The target was a pyridoxamine 5'-phosphate oxidase family protein from Reichenbachiella sp.

Target sequence (residues unprefixed): MLGKLANDQIDNLLHGEKVGRLACQQDGMTYIVPVSYAYKGGQVYIHTSEGQKIEMMRMNPNVAFEVDRIMDMNNWQSAVLTGTYKELEGKEIEEAMLILTSRFMPFRTSETVPSKYGMEKIHFDQKPKTRSVVFKIEVLEKTGRYEKG

Starting antibody Fv (prefixes H: and L:, each chain numbered sequentially): VH: QVQLQESGPGLVKPSETLSLTCTVSGGSIKSSGYLWGWIRQPPGKGLEWIGSIQYPGNTLYNPSLKSRVTISVDTSKNQFSLKMNSMTAADTAVYYCARIVVELIPDFFGSFLLYIDYWGQGTLVTVSS VL: QSALTQPPSVSGAPGQRVAISCTGSSANIGGGNSVHWYQQLPRTAPKLLIYGNDDRPSGVPDRFSGSQSGTSASLVITGLQPEDEADYFCQSFDDSLKALVFGTGTKVTVL

In silico complex, binder last:
Amino acid sequence: MLGKLANDQIDNLLHGEKVGRLACQQDGMTYIVPVSYAYKGGQVYIHTSEGQKIEMMRMNPNVAFEVDRIMDMNNWQSAVLTGTYKELEGKEIEEAMLILTSRFMPFRTSETVPSKYGMEKIHFDQKPKTRSVVFKIEVLEKTGRYEKG
Amino acid sequence: QVQLQESGPGLVKPSETLSLTCTVSGGSIKSSGYLWGWIRQPPGKGLEWIGSIQYPGNTLYNPSLKSRVTISVDTSKNQFSLKMNSMTAADTAVYYCARIVVELIPDFFGSFLLYIDYWGQGTLVTVSS
Amino acid sequence: QSALTQPPSVSGAPGQRVAISCTGSSANIGGGNSVHWYQQLPRTAPKLLIYGNDDRPSGVPDRFSGSQSGTSASLVITGLQPEDEADYFCQSFDDSLKALVFGTGTKVTVL
Repeated sequence: MLGKLANDQIDNLLHGEKVGRLACQQDGMTYIVPVSYAYKGGQVYIHTSEGQKIEMMRMNPNVAFEVDRIMDMNNWQSAVLTGTYKELEGKEIEEAMLILTSRFMPFRTSETVPSKYGMEKIHFDQKPKTRSVVFKIEVLEKTGRYEKG
Repeated sequence: QVQLQESGPGLVKPSETLSLTCTVSGGSIKSSGYLWGWIRQPPGKGLEWIGSIQYPGNTLYNPSLKSRVTISVDTSKNQFSLKMNSMTAADTAVYYCARIVVELIPDFFGSFLLYIDYWGQGTLVTVSS
Repeated sequence: QSALTQPPSVSGAPGQRVAISCTGSSANIGGGNSVHWYQQLPRTAPKLLIYGNDDRPSGVPDRFSGSQSGTSASLVITGLQPEDEADYFCQSFDDSLKALVFGTGTKVTVL
């Protein structure tokens, strides 16, 4: 059965996943990358390195964001959000980092969802030295689809 | 210059509840990027992590102690506390409070560092009748 | 069983090199979780010595170095000094236990 996700089903998908695909565009150039995120209060929070995607979103803040959960070819959910990049500063960074750390830390006592990324954690020999950015996506529109076999 | 200071009784009777408090100075217990934790060391033995708390209330406990342990924060006093029920002689140890750094690595999924950058002085708790 | 195992003791003469191993598993070091090291001088609280496998905090001499390979990590002290006589503990995070885990500890003796 193919269908559309209701708003609360979209929110459940966004709360349950940790990785989405961020799409940005500037001057006809389209860029899409996977990013770690947290969803709270109808907003998407991201902590990432400086780089091409950040420079593009500073110039054109209109973005799309996609999240999915794919169990198999006949059982999946997908959501696409459109919204606006907003780079955070000051106390907004502190609040966002609390949201992000609580999402990615091992504090979830009742979580039974298997790791979506069954690959070995990235081993690092050196601490990254690039500057980082904390931003949110101010969500304008959400759409979602599913199949259940 | 963050400083951590344990306070509480040095002697606890068997079966009673241990209650310790850690006072944080030179920084805020509400700061992002940190957990506030308790570690113990029995005399002449190694270190054991008891548990930690992230403001405003997310907790993680050592599974071996989870049924007996509660960690909480009091932001008005810039303090966090440990309660441990049903104390026995095996719980005799030096108890440390600690600031645990949480470093989330940008662009690396599920990657983080968890390490202690400041320790309290430690307080000996003896369980004896 | 401890999740991280260290030799109980190592020794060296002043000026020599000593190494302390920290052996874990795929649930901790081998799963990509970093190793941190603490020095505990007699009758004192532990002090952070190395974090993130190989980073030194300000004030730690460069004769202390760390490394990680596979499921194990190593702390190396070169130019051993009398004041290095202490207990040394490794620490990581264990994904299976969802817990911070410490090594069994190593006493360094300066001869």

All structures were modeled, and every binding effect was predicted rather than measured.

The first variant combined H:P106T, H:F109V and L:F93Y. H:P106 had rested on target H47 and T48, H:F109 on V19 and P34–S36, and L:F93 on target P106. It came out behind the starting design in the prediction. No reliable pose emerged; valine may have underfilled the largely nonpolar strand patch.

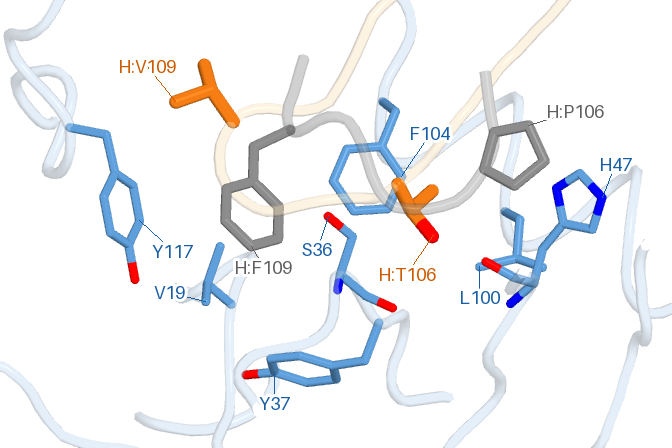
H:P106T and H:F109V overlaid on the earlier pose near target V19, S36 and H47, with old side chains gray, new ones orange and target residues blue. Only one of the repeated predictions is pictured each time, with dashes for its possible hydrogen bonds; a bond that most other predictions lack is treated as absent in the text.

Next came H:F108Y, H:L114D and L:G32V. H:F108 had grazed I122 and P128, H:L114 had contacted M105, and L:G32 had no steady partner. The calculation disfavored the variant. Its placement was uncertain, but a charge against nonpolar M105 was plausibly costly.

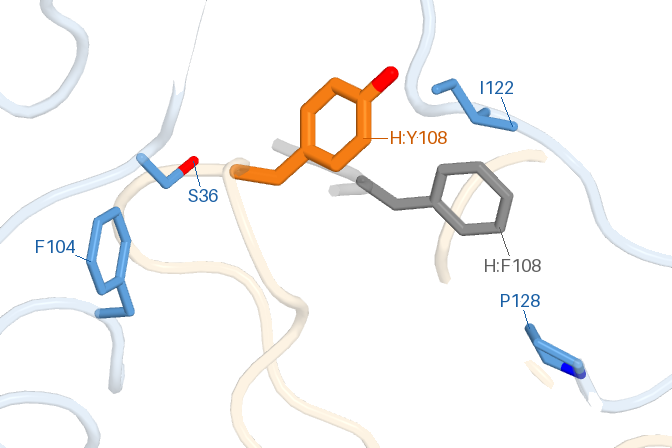
H:F108Y overlaid on the earlier pose near target I122 and P128.

H:D107N was tried with H:L113F, H:L114F and L:S34D. H:D107 had hydrogen-bonded to T48 and S49 and formed a salt bridge with K53; of the others, only H:L114 had a steady contact, with M105. This was a poorer predicted binder. The pose was unresolved, though neutralizing the partner of K53 may have contributed.

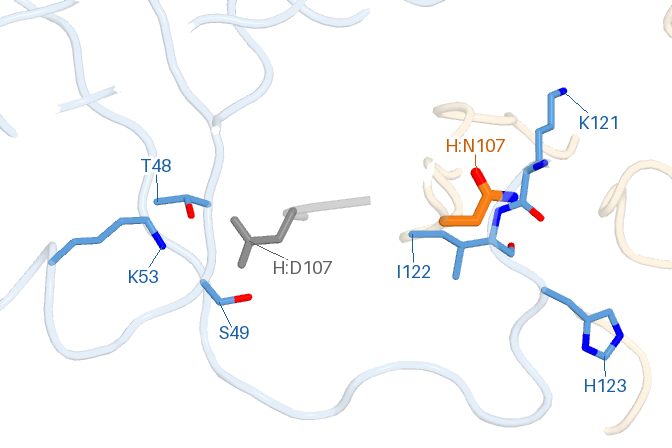
H:D107N overlaid on the earlier pose near target T48, S49 and K53.

H:F108K, H:F109N and H:F112V replaced rings that had, respectively, brushed I122 and P128, covered the V19 patch and contacted M105. The variant came out behind in the prediction. It lacked a dependable pose, perhaps because CDR-H3 had lost much of its hydrophobic surface.

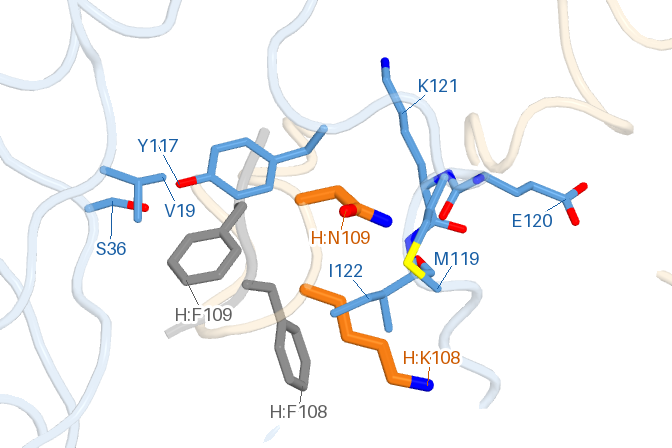
H:F109N and H:F108K overlaid on the earlier pose near target V19, S36 and I122.

Another variant carried H:K30L, H:L35V, H:L60P and H:G110Y. H:L35 and H:L60 had touched target F107; the others had no steady contacts. Predicted binding was about unchanged, and the swaps were dropped. In a shifted pose, H:V35 met M105, H:P60 retained F107, and H:Y110 hydrogen-bonded to S36 and H47 while reaching L100 and F104. Hydrogen bonds lost from H:D107 may have offset these gains.

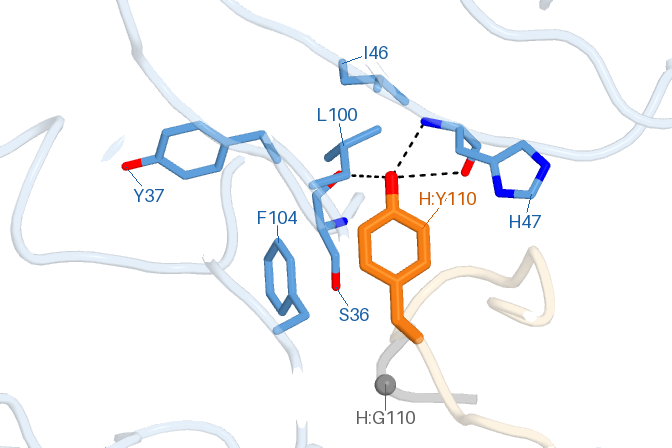
H:G110Y near target S36, H47, L100 and F104, with the old binder overlaid on the new pose.

H:K30L, L:G30R and L:S34N altered positions without lasting target contacts. The calculation placed this variant roughly level with the current lead, which was retained. The pose shifted and H:L35 reached M105, but the new side chains remained unengaged, probably explaining the tie.

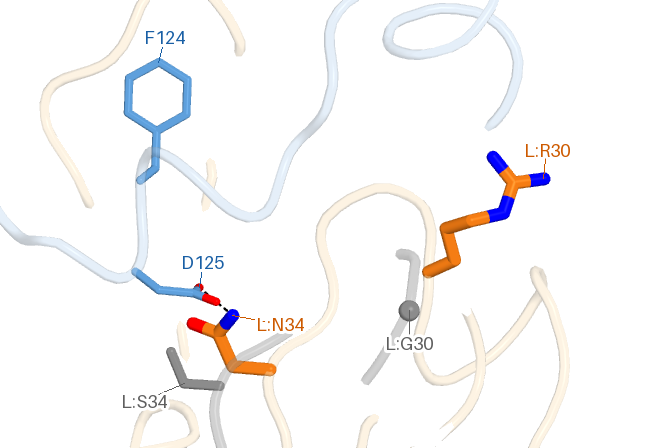
L:G30R and L:S34N with target F124 and D125.

H:I105R, H:D107G and L:D55L followed. H:I105 had leaned on P128, H:D107 had engaged T48, S49 and K53, and L:D55 had grazed K127. The result was a poorer predicted binder. No trustworthy pose was obtained; losing the aspartate's polar network was again a plausible cause.

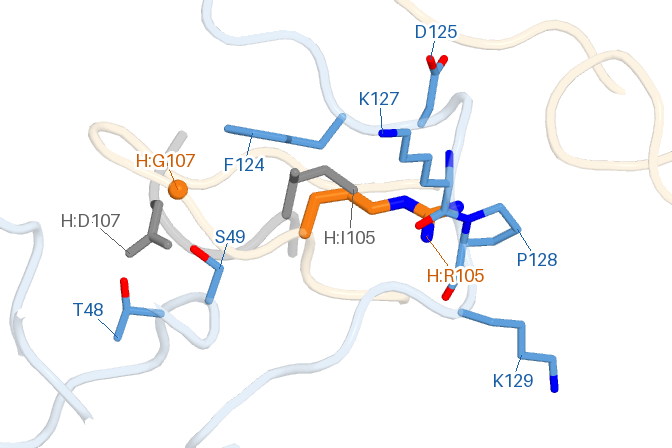
H:D107G and H:I105R with target T48, S49 and P128.

H:Q54G was combined with H:F108R and L:N53K. H:Q54 had hydrogen-bonded to T101 and touched F107, H:F108 had skimmed I122 and P128, and L:N53 had no steady partner. The combination was disfavored by the calculation. Its contacts could not be assigned, although glycine may have left a gap beside F107.

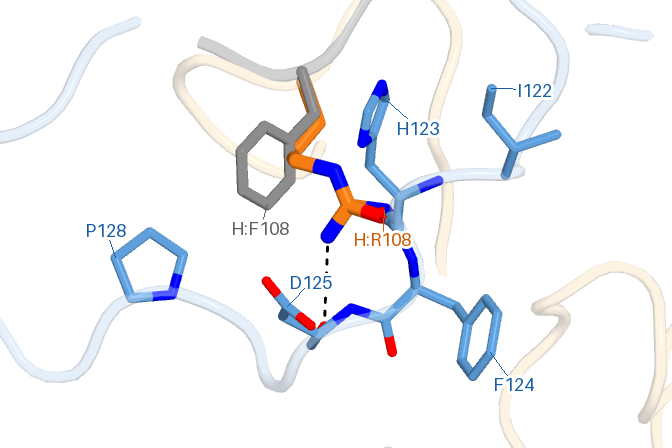
H:F108R with target I122, F124 and P128.

H:Q54K and H:F108Y revisited the glutamine beside T101 and F107 and the ring near I122. In the prediction, the pair came out behind. The pose was again unreliable; lysine may have suited the partly hydrophobic site poorly, but neither swap was tested alone.

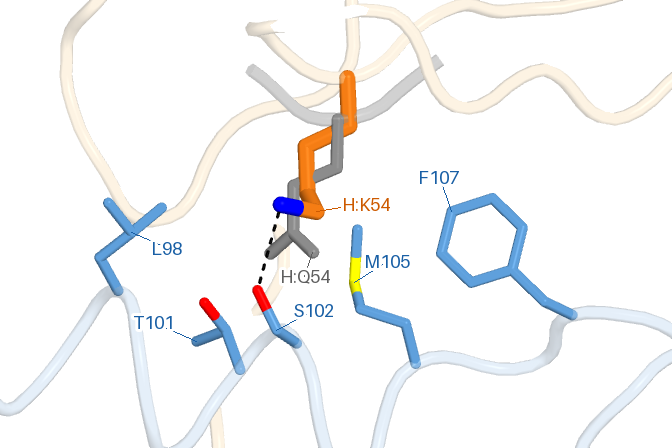
H:Q54K with target L98, T101 and F107.

The next variant carried H:F108M, L:N53K and L:K98A. Of the old residues, only H:F108 had reached the target, lightly, at I122 and P128. It was a better predicted binder and became the current lead. H:M108 settled against I122, L:K53 brushed D125, and H:L104 gained contact with target L100. Flexible, nonpolar methionine possibly fitted where a rigid ring or charged side chain could not.

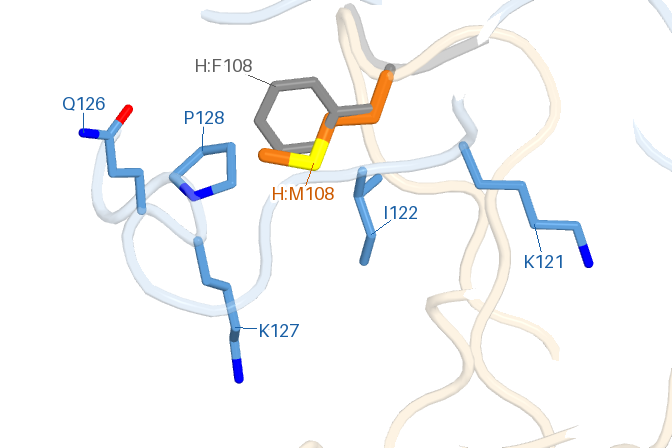
H:F108M with target I122 and P128.

On that background, H:Q54L was paired with L:S34A. H:Q54 had contacted L98 and F107 and hydrogen-bonded to T101, while L:S34 had grazed F124. The calculation strongly favored this variant, making it the current lead. H:L54 lay against L98, T101, S102 and F107, L:A34 pressed on F124, and the H:S32 backbone gained a hydrogen bond to E94. Nonpolar packing, which glycine or lysine at H:54 would provide less readily, apparently outweighed the lost T101 bond.

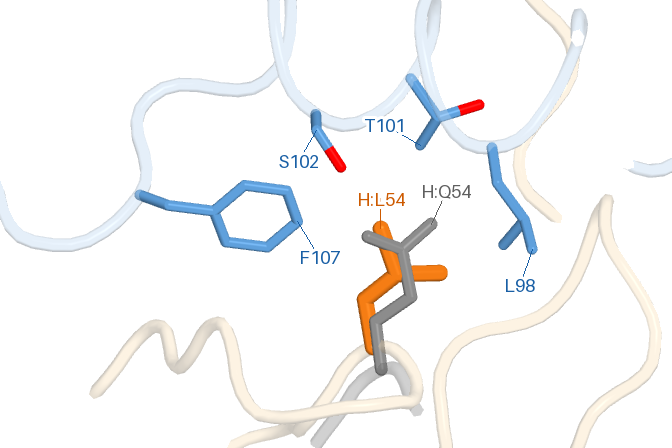
H:Q54L with target L98, T101, S102 and F107.

H:L35F, H:N58D and L:K53E came next. H:L35 and H:N58 had both contacted F107, H:N58 had also hydrogen-bonded to S102, and L:K53 had brushed F124 and D125. The variant fell far behind in the prediction. The pose shifted: H:F35 met M105, H:D58 kept only the S102 bond, and L:E53 disengaged, perhaps repelled by D125. Positions H:35, H:54 and H:58 all lost F107, a likely source of the penalty.

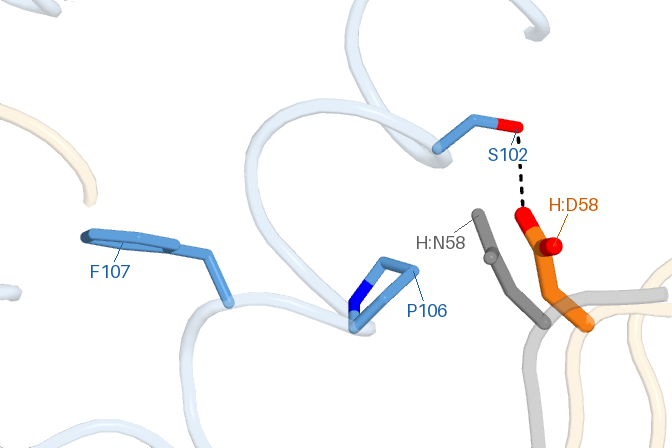
H:N58D with target S102, P106 and F107.

H:L35W, H:N58E, H:L113S and L:S96Q were introduced together. H:L35 had touched F107, H:N58 both S102 and F107, and H:L113 F124; L:S96 had no steady partner. This was a far poorer predicted binder. No clear pose resulted, but bulk and charge beside F107, or lost packing on F124, could have been responsible.

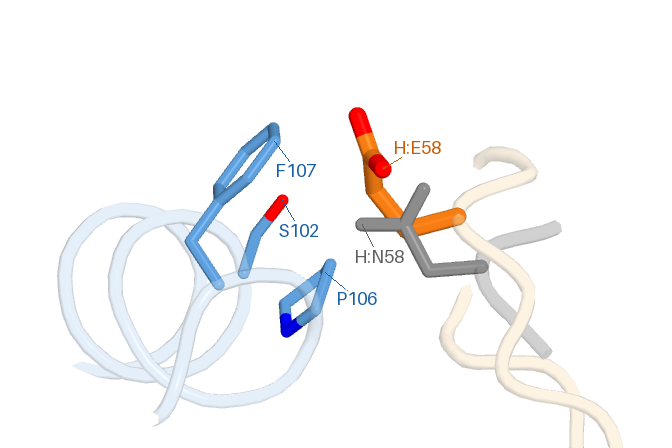
H:N58E with target S102, P106 and F107.

Another variant combined H:S32G, H:L104F and H:I105V. H:S32 had engaged E94, M97 and L98, H:L104 had contacted M97 and L100, and H:I105 had rested on F124 and P128. The calculation strongly disfavored it. H:G32 only skimmed the helix, H:V105 lost F124, and H:F104 met target H47, L100 and F104. The ring may have crowded its own loop, since H:P106 lost H47 and H:D107 lost its bond to the S49 backbone.

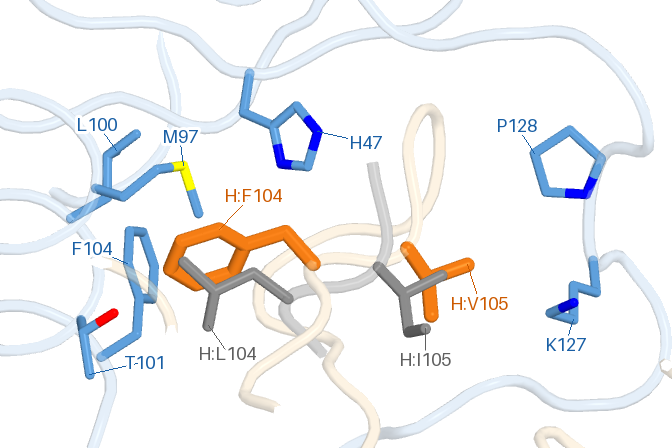
H:L104F and H:I105V with target H47, L100, F104 and P128.

H:P56V and H:N58L were tried with L:G31E and L:L100A. H:N58 had engaged S102 and F107, L:G31 had grazed K121, and the others had no steady contacts. The variant came out ahead in the prediction and became the current lead. H:V56 and H:Y55 reached L98, H:L58 lay against S102 and F107, and the light-chain swaps added no contacts. Broader hydrophobic coverage probably compensated for packing lost at E94, T101 and I122.

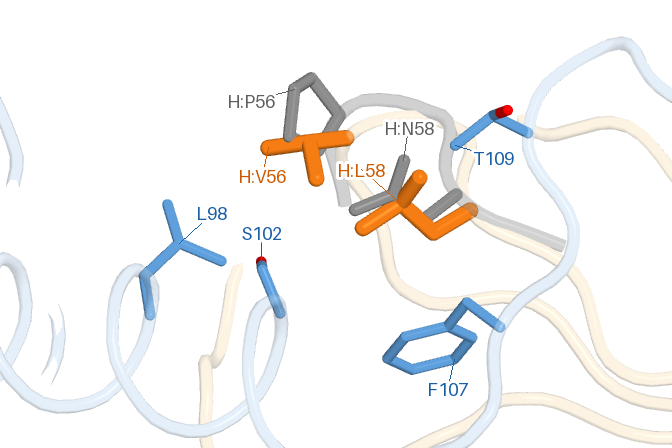
H:N58L and H:P56V with target L98, S102 and F107.

That variant was the best overall: VH: QVQLQESGPGLVKPSETLSLTCTVSGGSIKSSGYLWGWIRQPPGKGLEWIGSILYVGLTLYNPSLKSRVTISVDTSKNQFSLKMNSMTAADTAVYYCARIVVELIPDMFGSFLLYIDYWGQGTLVTVSS VL: QSALTQPPSVSGAPGQRVAISCTGSSANIGEGNAVHWYQQLPRTAPKLLIYGKDDRPSGVPDRFSGSQSGTSASLVITGLQPEDEADYFCQSFDDSLAAAVFGTGTKVTVL

It carried H:Q54L, H:P56V, H:N58L, H:F108M, L:G31E, L:S34A, L:N53K, L:K98A and L:L100A. It was a far better predicted binder than the start, with an interface modeled at moderate confidence.

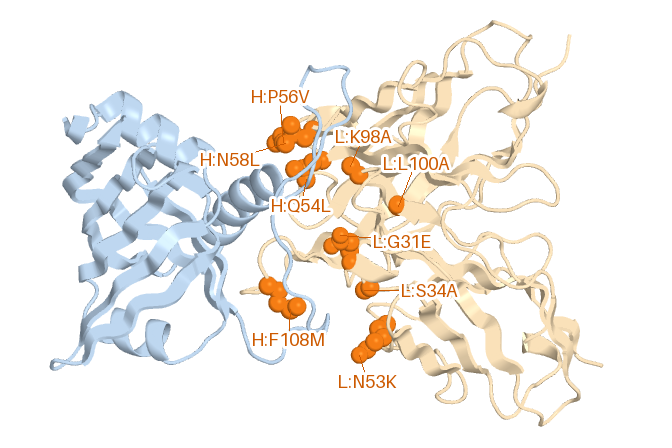
The final complex, with the target pale blue, the binder pale orange and changed side chains as orange spheres.

Because swaps came in groups, single-position preferences remained inferences. The predictions favored aliphatic side chains at H:54, H:56 and H:58 against target L98 and F107, methionine at H:108 and alanine at L:34. They also favored keeping H:D107 for hydrogen bonds to T48 and S49, H:P106 beside H47, aromatic H:F109 on the V19 patch, H:F112 on M105, and H:S32 and H:L104 along the helix. Disfavored variants included those that placed charge or bulky rings beside target F107, enlarged H:L104, removed the H:D107 carboxylate or stripped hydrophobic side chains from CDR-H3.